Student: Which surface of the target, a Porphyromonas N-acetyltransferase domain-containing protein, does this antibody Fv cover?

Target: MTQISTSPKIQTSISATDGRIALIAGDEELGYLTFRVTPTGVALAEHTFVQPEHEGKGYAGLLAKAFFELCAQRGLRVRPICPYIKAYIHRHPELESFLEG

Starting Fv: VH: EVQLVESGGGLVQPGGSLRLSCAASGFTFSDYSMSWVRQAPGKGLEWVANIYTDGSDTYYLDSLKGRFTISRDNAKNSLYLQMNSLRAEDTAVYYCARMELYSVFALDPWGQGTLVTVSS VL: DIQMTQSPSSLSASVGDRVTITCRASQGINKLLAWYQQKPGKAPKLLLYAAKYLQSGVPSRFSGSGSGTDFTLTISSLQPEDFATYYCQQSYRPPLTFGQGTKVEIK

Folding the sequences together gives this model.
């Protein structure tokens, strides 16, 4: 490959009790989202972080999207603790169906 | 235009193997989870497997675990289904489909399908 | 697994008829239900998602309702192009599961 893509990519690390979703461009981590998983199948979205020099580029939205995608894939319901995920749901009210009851 | 095109189907004997491919275009493939769904002739739809956006998580219909493997190559915009130890009941049209979060994980679009026939 | 049961398995109707198809989930799935239309030899096509929202390009004669376990697809005035098989599908919990299908035939 003669050209290195600078488009951000999602990389995920998840265990039975917690997980981390990172947004990567080349060798640089642009931001991340961390969450914990309860024994009853609820993902607690705890932190969403984007590097200050990369703010305002929609990257936190990409992390949130990836988080909800993963929760749907695993049948997890969401408890939005972090302020960004709360705001994300307001912008995408169709995702309310994924919230813990 | 968003398109999904399956290939790799054909006639195979019981116990054989096939690898299905699904070529994606018209969207950022790596942003979406993907599914394989099958339909036996004259029958209903049966979900086969899902794969997460970065390929890090997969899930299968229980009866297919150990025989079928879903994978993806995001650099090539391609989804795959490796099918081993094929049986007559695996005869079906196999569809790839994109999972859409904002449609609450509905499947849109679907490919046109590729036929797998498992017969002596 | 969440089982999806459609009723009826088939029906015959005339152009202009109001058609109602039901789908019942074996446990609550909130509104995480989609409806698909499939014509012979073709791939399924998404009609409605989240129980009631029309996919882009789907005519307004299609509507959906329900939450929890009981869901309904309604075609208010059946058109010639609506003769097809219809499937519901839940996305609440893996594995994804479909109803067995409802074939809508011309009378």
């Amino acid at each position: 490959m003669t050209q290195i893509s600078t488009s951000p990519k999602i990389q995920t690390s998840i265990s039975a009790t917690d997980g981390r979703i990172a947004l990567i461009a080349g060798d640089e981590e642009l931001g991340y989202l961390t969450f914990r998983v309860t024994p009853t199948g609820v993902a607690l979205a705890e932190h969403t972080f984007v590097q200050p020099e990369h703010e305002g580029k929609g990257y936190a939205g990409l992390l949130a999207k990836a988080f909800f995608e993963l929760c749907a894939q695993r049948g997890l319901r969401v408890r939005p603790i972090c302020p960004y995920i709360k705001a994300y749901i307001h912008r995408h009210p169709e995702l309310e169906s994924f919230l813990e009851g | 235009e968003v398109q999904l095109v399956e290939s790799g189907g054909g006639l195979v004997q019981p116990g054989g193997s096939l690898r299905l491919s699904c070529a994606a275009s018209g969207f950022t493939f790596s942003d979406y989870s993907m599914s394989w769904v099958r339909q036996a002739p004259g029958k209903g739809l049966e979900w086969v497997a899902n794969i997460y956006t970065d390929g890090s998580d997969t899930y299968y219909l229980d009866s297919l675990k150990g025989r079928f493997t879903i994978s993806r190559d995001n650099a090539k915009n391609s989804l795959y289904l490796q099918m081993n130890s094929l049986r007559a009941e695996d005869t079906a049209v196999y569809y790839c489909a994109r999972m859409e979060l904002y449609s609450v994980f509905a499947l849109d679009p679907w490919g046109q399908g590729t036929l797998v026939t498992v017969s002596s | 697994d969440i089982q999806m049961t459609q009723s009826p398995s088939s029906l015959s109707a005339s152009v202009g008829d109001r058609v109602t198809i039901t789908c019942r989930a074996s446990q609550g799935i909130n509104k995480l239900l989609a409806w698909y239309q499939q014509k012979p030899g073709k791939a399924p096509k998404l009609l409605l998602y989240a129980a009631k929202y029309l996919q882009s390009g789907v005519p307004s004669r299609f509507s959906g309702s329900g939450s929890g376990t009981d869901f309904t697809l309604t075609i208010s005035s059946l058109q010639p192009e609506d003769f097809a098989t219809y499937y519901c599908q839940q996305s609440y919990r893996p594995p994804l599961t479909f109803g067995q299908g409802t074939k809508v035939e011309i009378k």

Tutor: Mainly the helical stretches K65 to R74 and E94 to F98, with neighboring loops and strands. Target residues have no prefix, H: and L: mark the binder's heavy and light chains, and numbering is sequential along each. Every structure and effect on binding here is a computational judgment, not a measurement. Each candidate is compared with the incumbent, the best design so far.

Student: How would binding shift with H:N50S+H:Y102V?

Tutor: H:N50 grazes Q73, while H:Y102 lies against K65 and H92 and hydrogen-bonds to Y88. Binding is predicted to weaken sharply, with no reliable pose. Valine lacks tyrosine's reach and hydroxyl, a plausible cause.

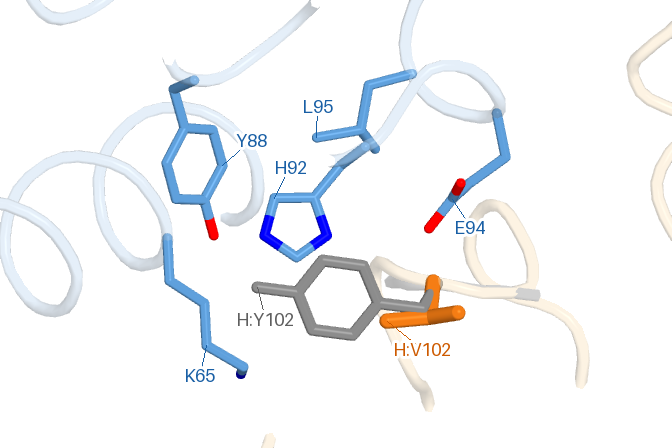
H:Y102V overlaid on the incumbent's pose near K65, Y88 and H92, with the old side chain gray, the new orange and the target blue. Here and below, any dashes link polar atoms that lie close in one sampled model; some don't hold up in repeat predictions, and the text doesn't count them.

Student: Claim: H:Y102M+L:Y92P binds about as well as the incumbent. True or false?

Tutor: Besides H:Y102, this replaces L:Y92, which rests on R77 and bonds to it through the backbone. False; predicted binding is far worse, and the pose uncertain. Methionine cannot replicate the Y88 bond, and proline may distort the light-chain loop.

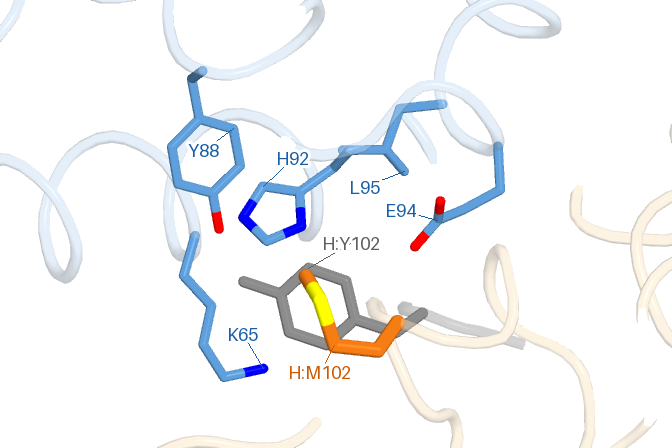
H:Y102M beside K65, Y88 and H92.

Student: True or false: H:N50E+H:Y102N makes a weaker binder.

Tutor: These again replace the Q73 graze and the ring beside Y88. True, far weaker in the prediction, with no dependable placement. Asparagine's polarity may not substitute for a ring, though H:Y102 never changes alone.

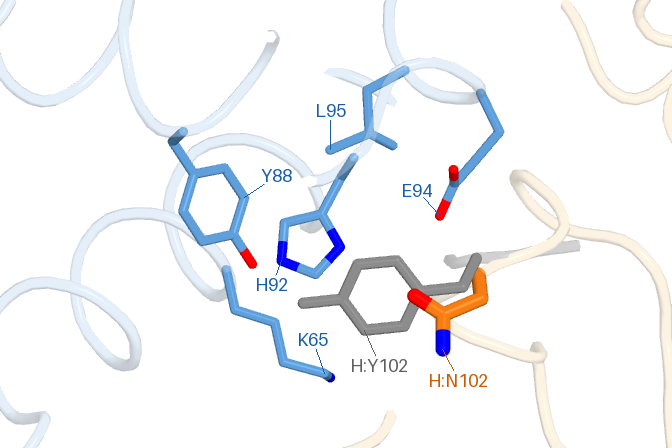
H:Y102N overlaid on the incumbent's pose near K65, Y88 and H92.

Student: What would H:N50Y+H:L101Y do?

Tutor: H:N50 is marginal, while H:L101 nestles among K65, F68, E69, L95 and F98. Binding would probably weaken greatly, and no convincing pose emerges. Tyrosine may be too bulky at either site.

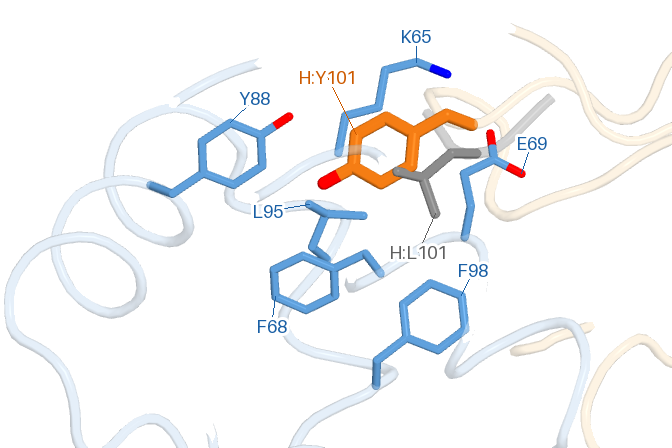
H:L101Y overlaid on the incumbent's pose among F68, L95 and F98.

Student: Is H:T53I+L:N30F about equal to the incumbent?

Tutor: H:T53 touches E69, and L:N30 hydrogen-bonds to the S97 backbone. No, it is predicted to bind worse. Isoleucine meets I10, A66 and E69, and phenylalanine meets R77 and G101, but the S97 bond and L:Y92's bond to R77 vanish. Added packing may not repay them.

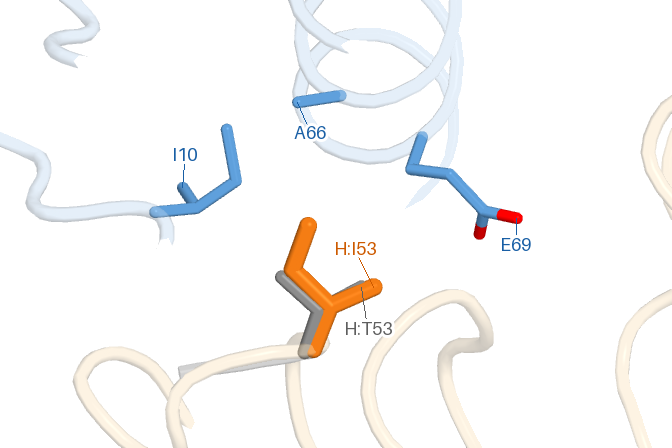
H:T53I beside I10, A66 and E69.

Student: True or false: H:D54Q+L:P94Y weakens binding.

Tutor: H:D54 hydrogen-bonds to T12's side chain and backbone, and L:P94 sits against R74 and G75. True; predicted binding falls steeply, leaving the pose unresolved. Glutamine may overshoot T12, or tyrosine may crowd the turn at G75.

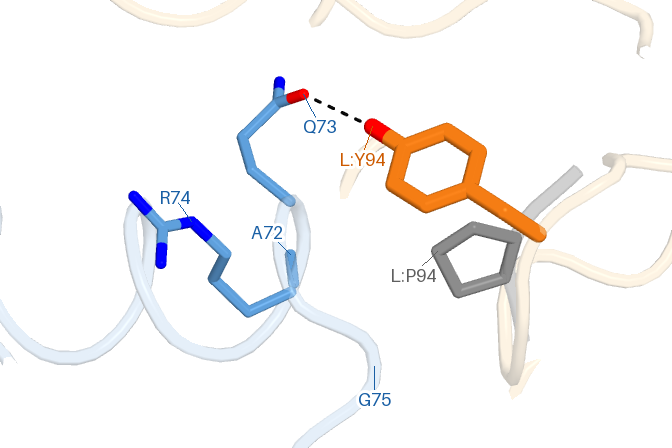
L:P94Y beside R74 and G75.

Student: How would H:Y52H+L:Y92D affect binding?

Tutor: H:Y52 bonds to the A66 backbone and leans on E69 and L70; L:Y92 holds R77. Binding would likely weaken, with no trustworthy pose. Histidine may fall short of A66, and aspartate, despite complementing R77's charge, gives up a broad ring.

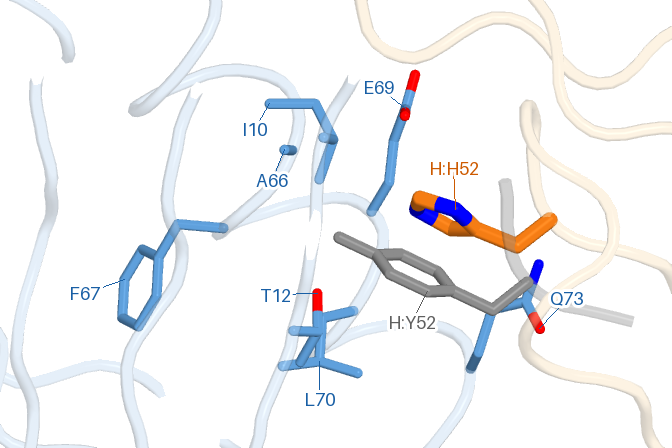
H:Y52H near A66, E69 and L70.

Student: Claim: H:L101N+L:Y92N leaves binding about the same.

Tutor: The leucine fills the hollow by F68 and L95, and the tyrosine covers R77. False; modelled binding is much worse, without a settled pose. Burying a polar amide among greasy side chains is probably costly.

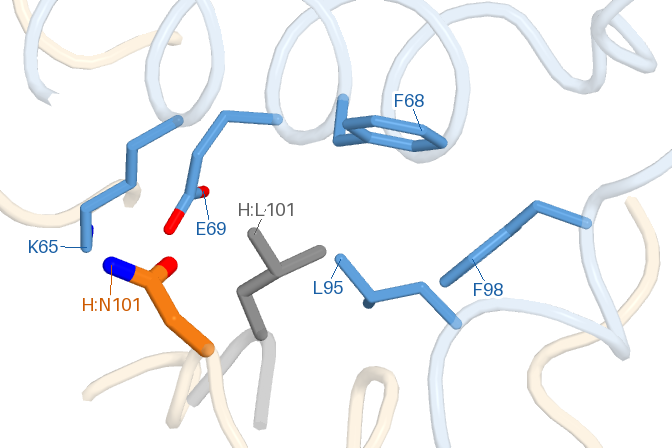
H:L101N overlaid on the incumbent's pose among F68, L95 and F98.

Student: True or false: H:T53R+L:N30Q gives a weaker binder.

Tutor: The old residues touch E69 and bond to S97, respectively. False; predicted binding strengthens, making this the incumbent. H:R53 reaches I10 and forms a salt bridge with E69, which may outweigh repulsion from nearby K65. L:Q30 only skims the region around S97, though its share cannot be separated.

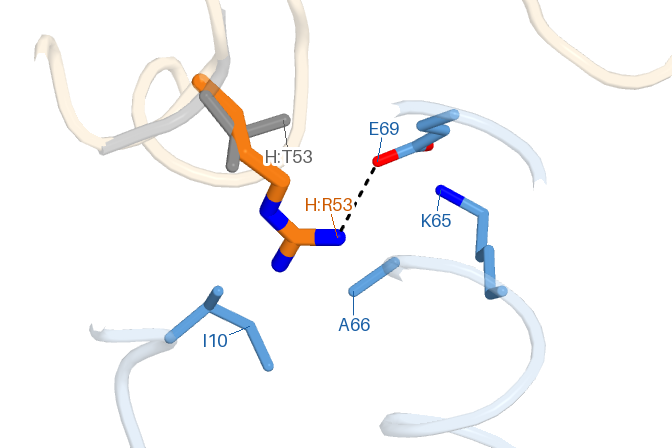
H:T53R among I10, K65 and E69.

Student: How would binding respond to H:S56V+H:Y59S?

Tutor: H:S56 brushes T12 and H:Y59 brushes Q73. It would probably strengthen, so both carry forward. Valine finds no steady partner and serine still brushes Q73. Elsewhere, H:D57 gains a backbone bond to Q73 and H:F105 meets F68 and F98, while H:D54 loses its bond to the T12 backbone. The benefit may be indirect.

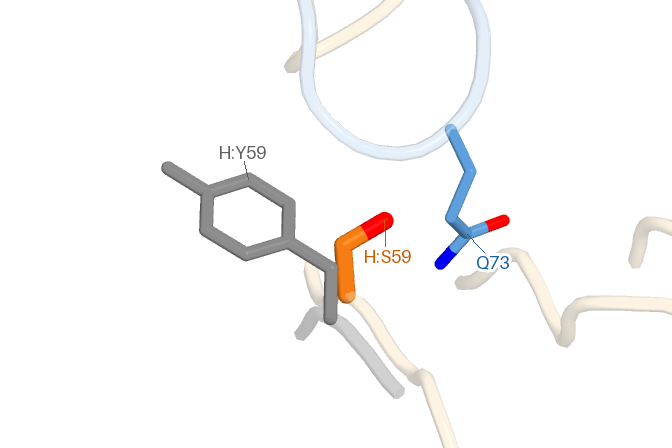
H:Y59S near Q73.

Student: Claim: H:D31F+H:R53K matches the incumbent.

Tutor: H:D31's backbone bonds to K65, and H:R53 touches A66 and pairs with E69. False; the candidate is predicted to bind far worse. Both the backbone bond and the salt bridge survive, although L:Q30 loses a bond it makes to S97 in the incumbent. The contacts hardly explain so large a drop.

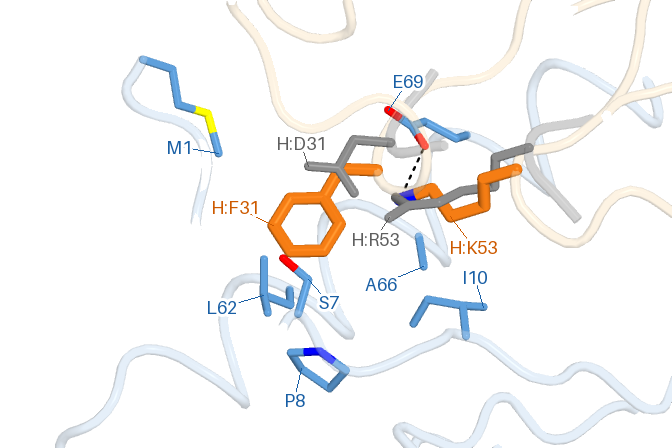
H:D31F+H:R53K near I10, A66 and E69.

Student: True or false: L:Q30N+L:L32F weakens binding.

Tutor: L:Q30 now bonds to the backbones of S97 and L99, and L:L32 rests on S97 and F98. True, by the prediction. Asparagine keeps the S97 bond but misses L99, while phenylalanine adds R77. Heavy-chain contacts also rearrange, with H:D31 losing its K65 bond, so the larger ring may be nudging the Fv.

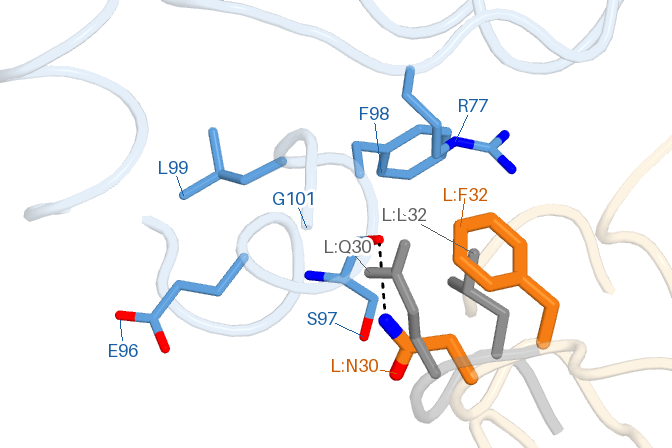
L:Q30N+L:L32F beside R77, S97, F98 and L99.

Student: What shift would H:T58I+L:R93N bring?

Tutor: H:T58 just reaches Q73, and L:R93 just reaches G75. Binding would likely weaken. Both replacements remain at the fringe, and H:R53 regains I10, so the contacts offer no clear reason.

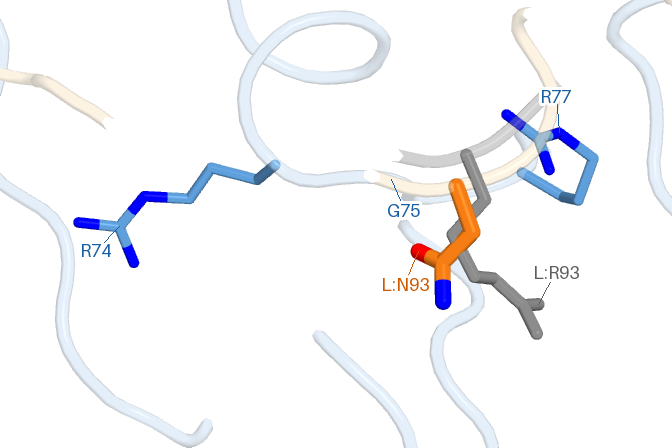
L:R93N near R74, G75 and R77.

Student: Claim: H:R53L+L:R93S binds about like the incumbent.

Tutor: One arginine pairs with E69; the other skims G75. False; computed binding is far worse. Leucine touches I10, A66 and E69, serine has no lasting contact, and L:Q30 and L:L32 lose S97 and F98, respectively. Losing the salt bridge may contribute, though the lysine candidate keeps it and also fares badly.

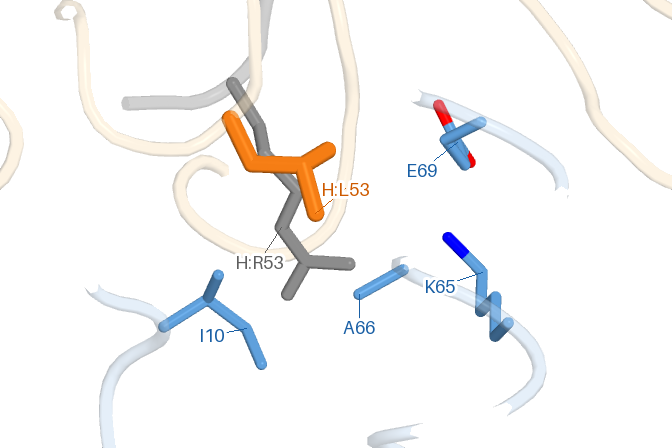
H:R53L among I10, A66 and E69.

Student: True or false: H:D54P+H:V104Y makes binding weaker.

Tutor: H:D54 bonds to T12, and H:V104 lies against E94 and F98. True; the predicted loss is large and the pose undetermined. Proline cannot make aspartate's side-chain bond, and tyrosine may not fit valine's space.

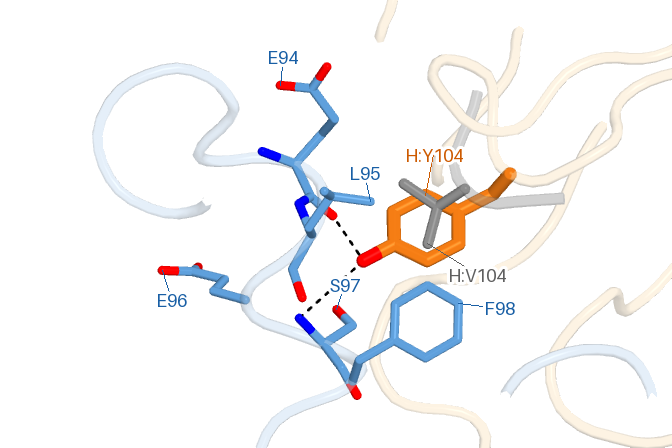
H:V104Y beside E94 and F98.

Student: How would H:L101E+H:F105L change binding?

Tutor: H:L101 contacts K65, F68 and L95, and H:F105 spans F68, E69, A72 and F98. Binding would probably weaken drastically, with no credible pose. Glutamate brings charge into a largely nonpolar hollow near E69, and leucine offers less surface than a ring.

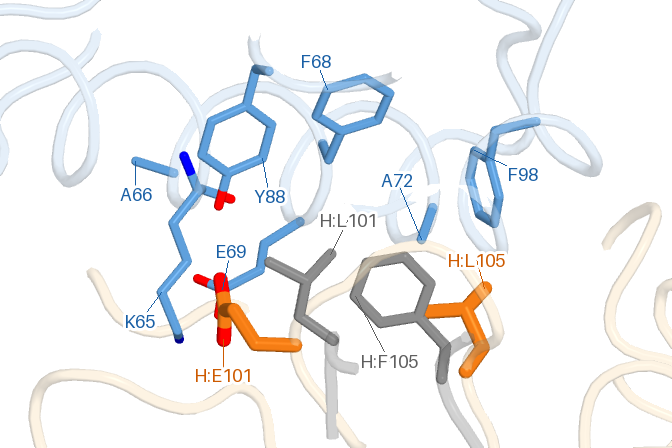
H:L101E+H:F105L overlaid on the incumbent's pose near F68, E69 and F98.

Student: Claim: H:T58S+H:S59T is level with the incumbent.

Tutor: Both old residues only graze Q73. False; predicted binding improves, and this becomes the incumbent. The new ones also graze Q73, but H:D54 recovers its bond to the T12 backbone and H:R53 meets I10, while H:D31's K65 bond goes. Perhaps the loop seats better.

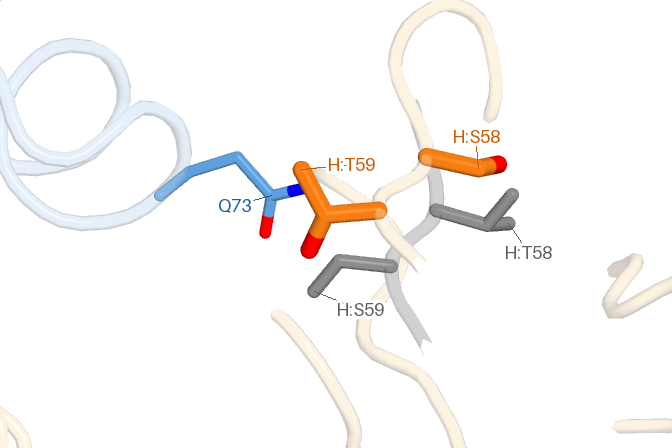
H:T58S+H:S59T near Q73.

Student: True or false: H:T59V+H:F105W is a weaker binder.

Tutor: H:T59 skims Q73, and H:F105 now covers E69, A72 and Q73. False; it is predicted to be stronger and is kept. Tryptophan retains those contacts and adds F98, H:V104 picks up E94, and H:V59 stays marginal. The wider ring plausibly bridges the two helices, though neither mutation is isolated.

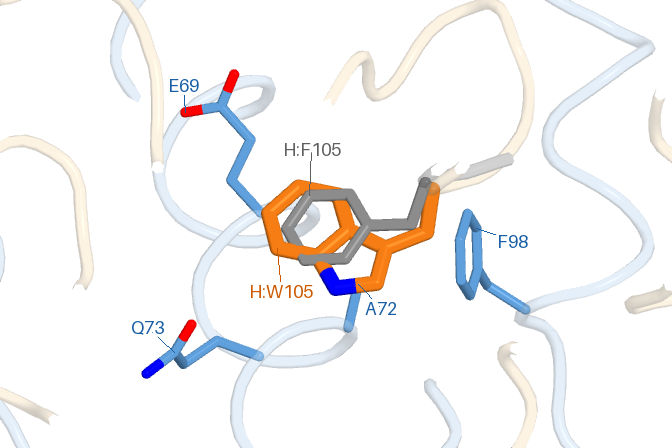
H:F105W among E69, A72, Q73 and F98.

Student: Which design is best overall?

Tutor: That last candidate, with a confidently modelled interface and far better predicted binding than the start. It carries H:T53R+H:S56V+H:T58S+H:Y59V+H:F105W+L:N30Q.

Final Fv: VH: EVQLVESGGGLVQPGGSLRLSCAASGFTFSDYSMSWVRQAPGKGLEWVANIYRDGVDSVYLDSLKGRFTISRDNAKNSLYLQMNSLRAEDTAVYYCARMELYSVWALDPWGQGTLVTVSS VL: DIQMTQSPSSLSASVGDRVTITCRASQGIQKLLAWYQQKPGKAPKLLLYAAKYLQSGVPSRFSGSGSGTDFTLTISSLQPEDFATYYCQQSYRPPLTFGQGTKVEIK

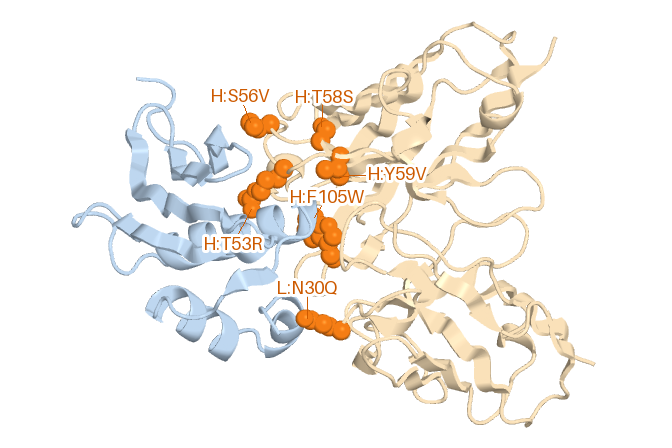
The final complex, with the target pale blue, the binder pale orange and side chains differing from the start as orange spheres.

Student: So what does this target want from a binder?

Tutor: Mutations come in pairs, so individual preferences are inferences. The predictions favor a nonpolar core: leucine at H:101 among F68, L95 and F98, compact H:V104 and L:L32 against F98, and a broad aromatic at H:105. Around it they favor tyrosines at H:102 for Y88, H:52 for A66 and L:92 for R77, with proline at L:94 by R74.

The favored polar anchors are H:R53 for E69, H:D54 for T12, and H:D57, which bonds to Q73 and forms a salt bridge with R74. Nearby, they favor valine at H:56, finally touching I14, and small residues at H:58 and H:59.

They argue against polar or bulky residues at H:101, removing those tyrosines, and trading hydrogen bonds or the E69 salt bridge for hydrophobic contact.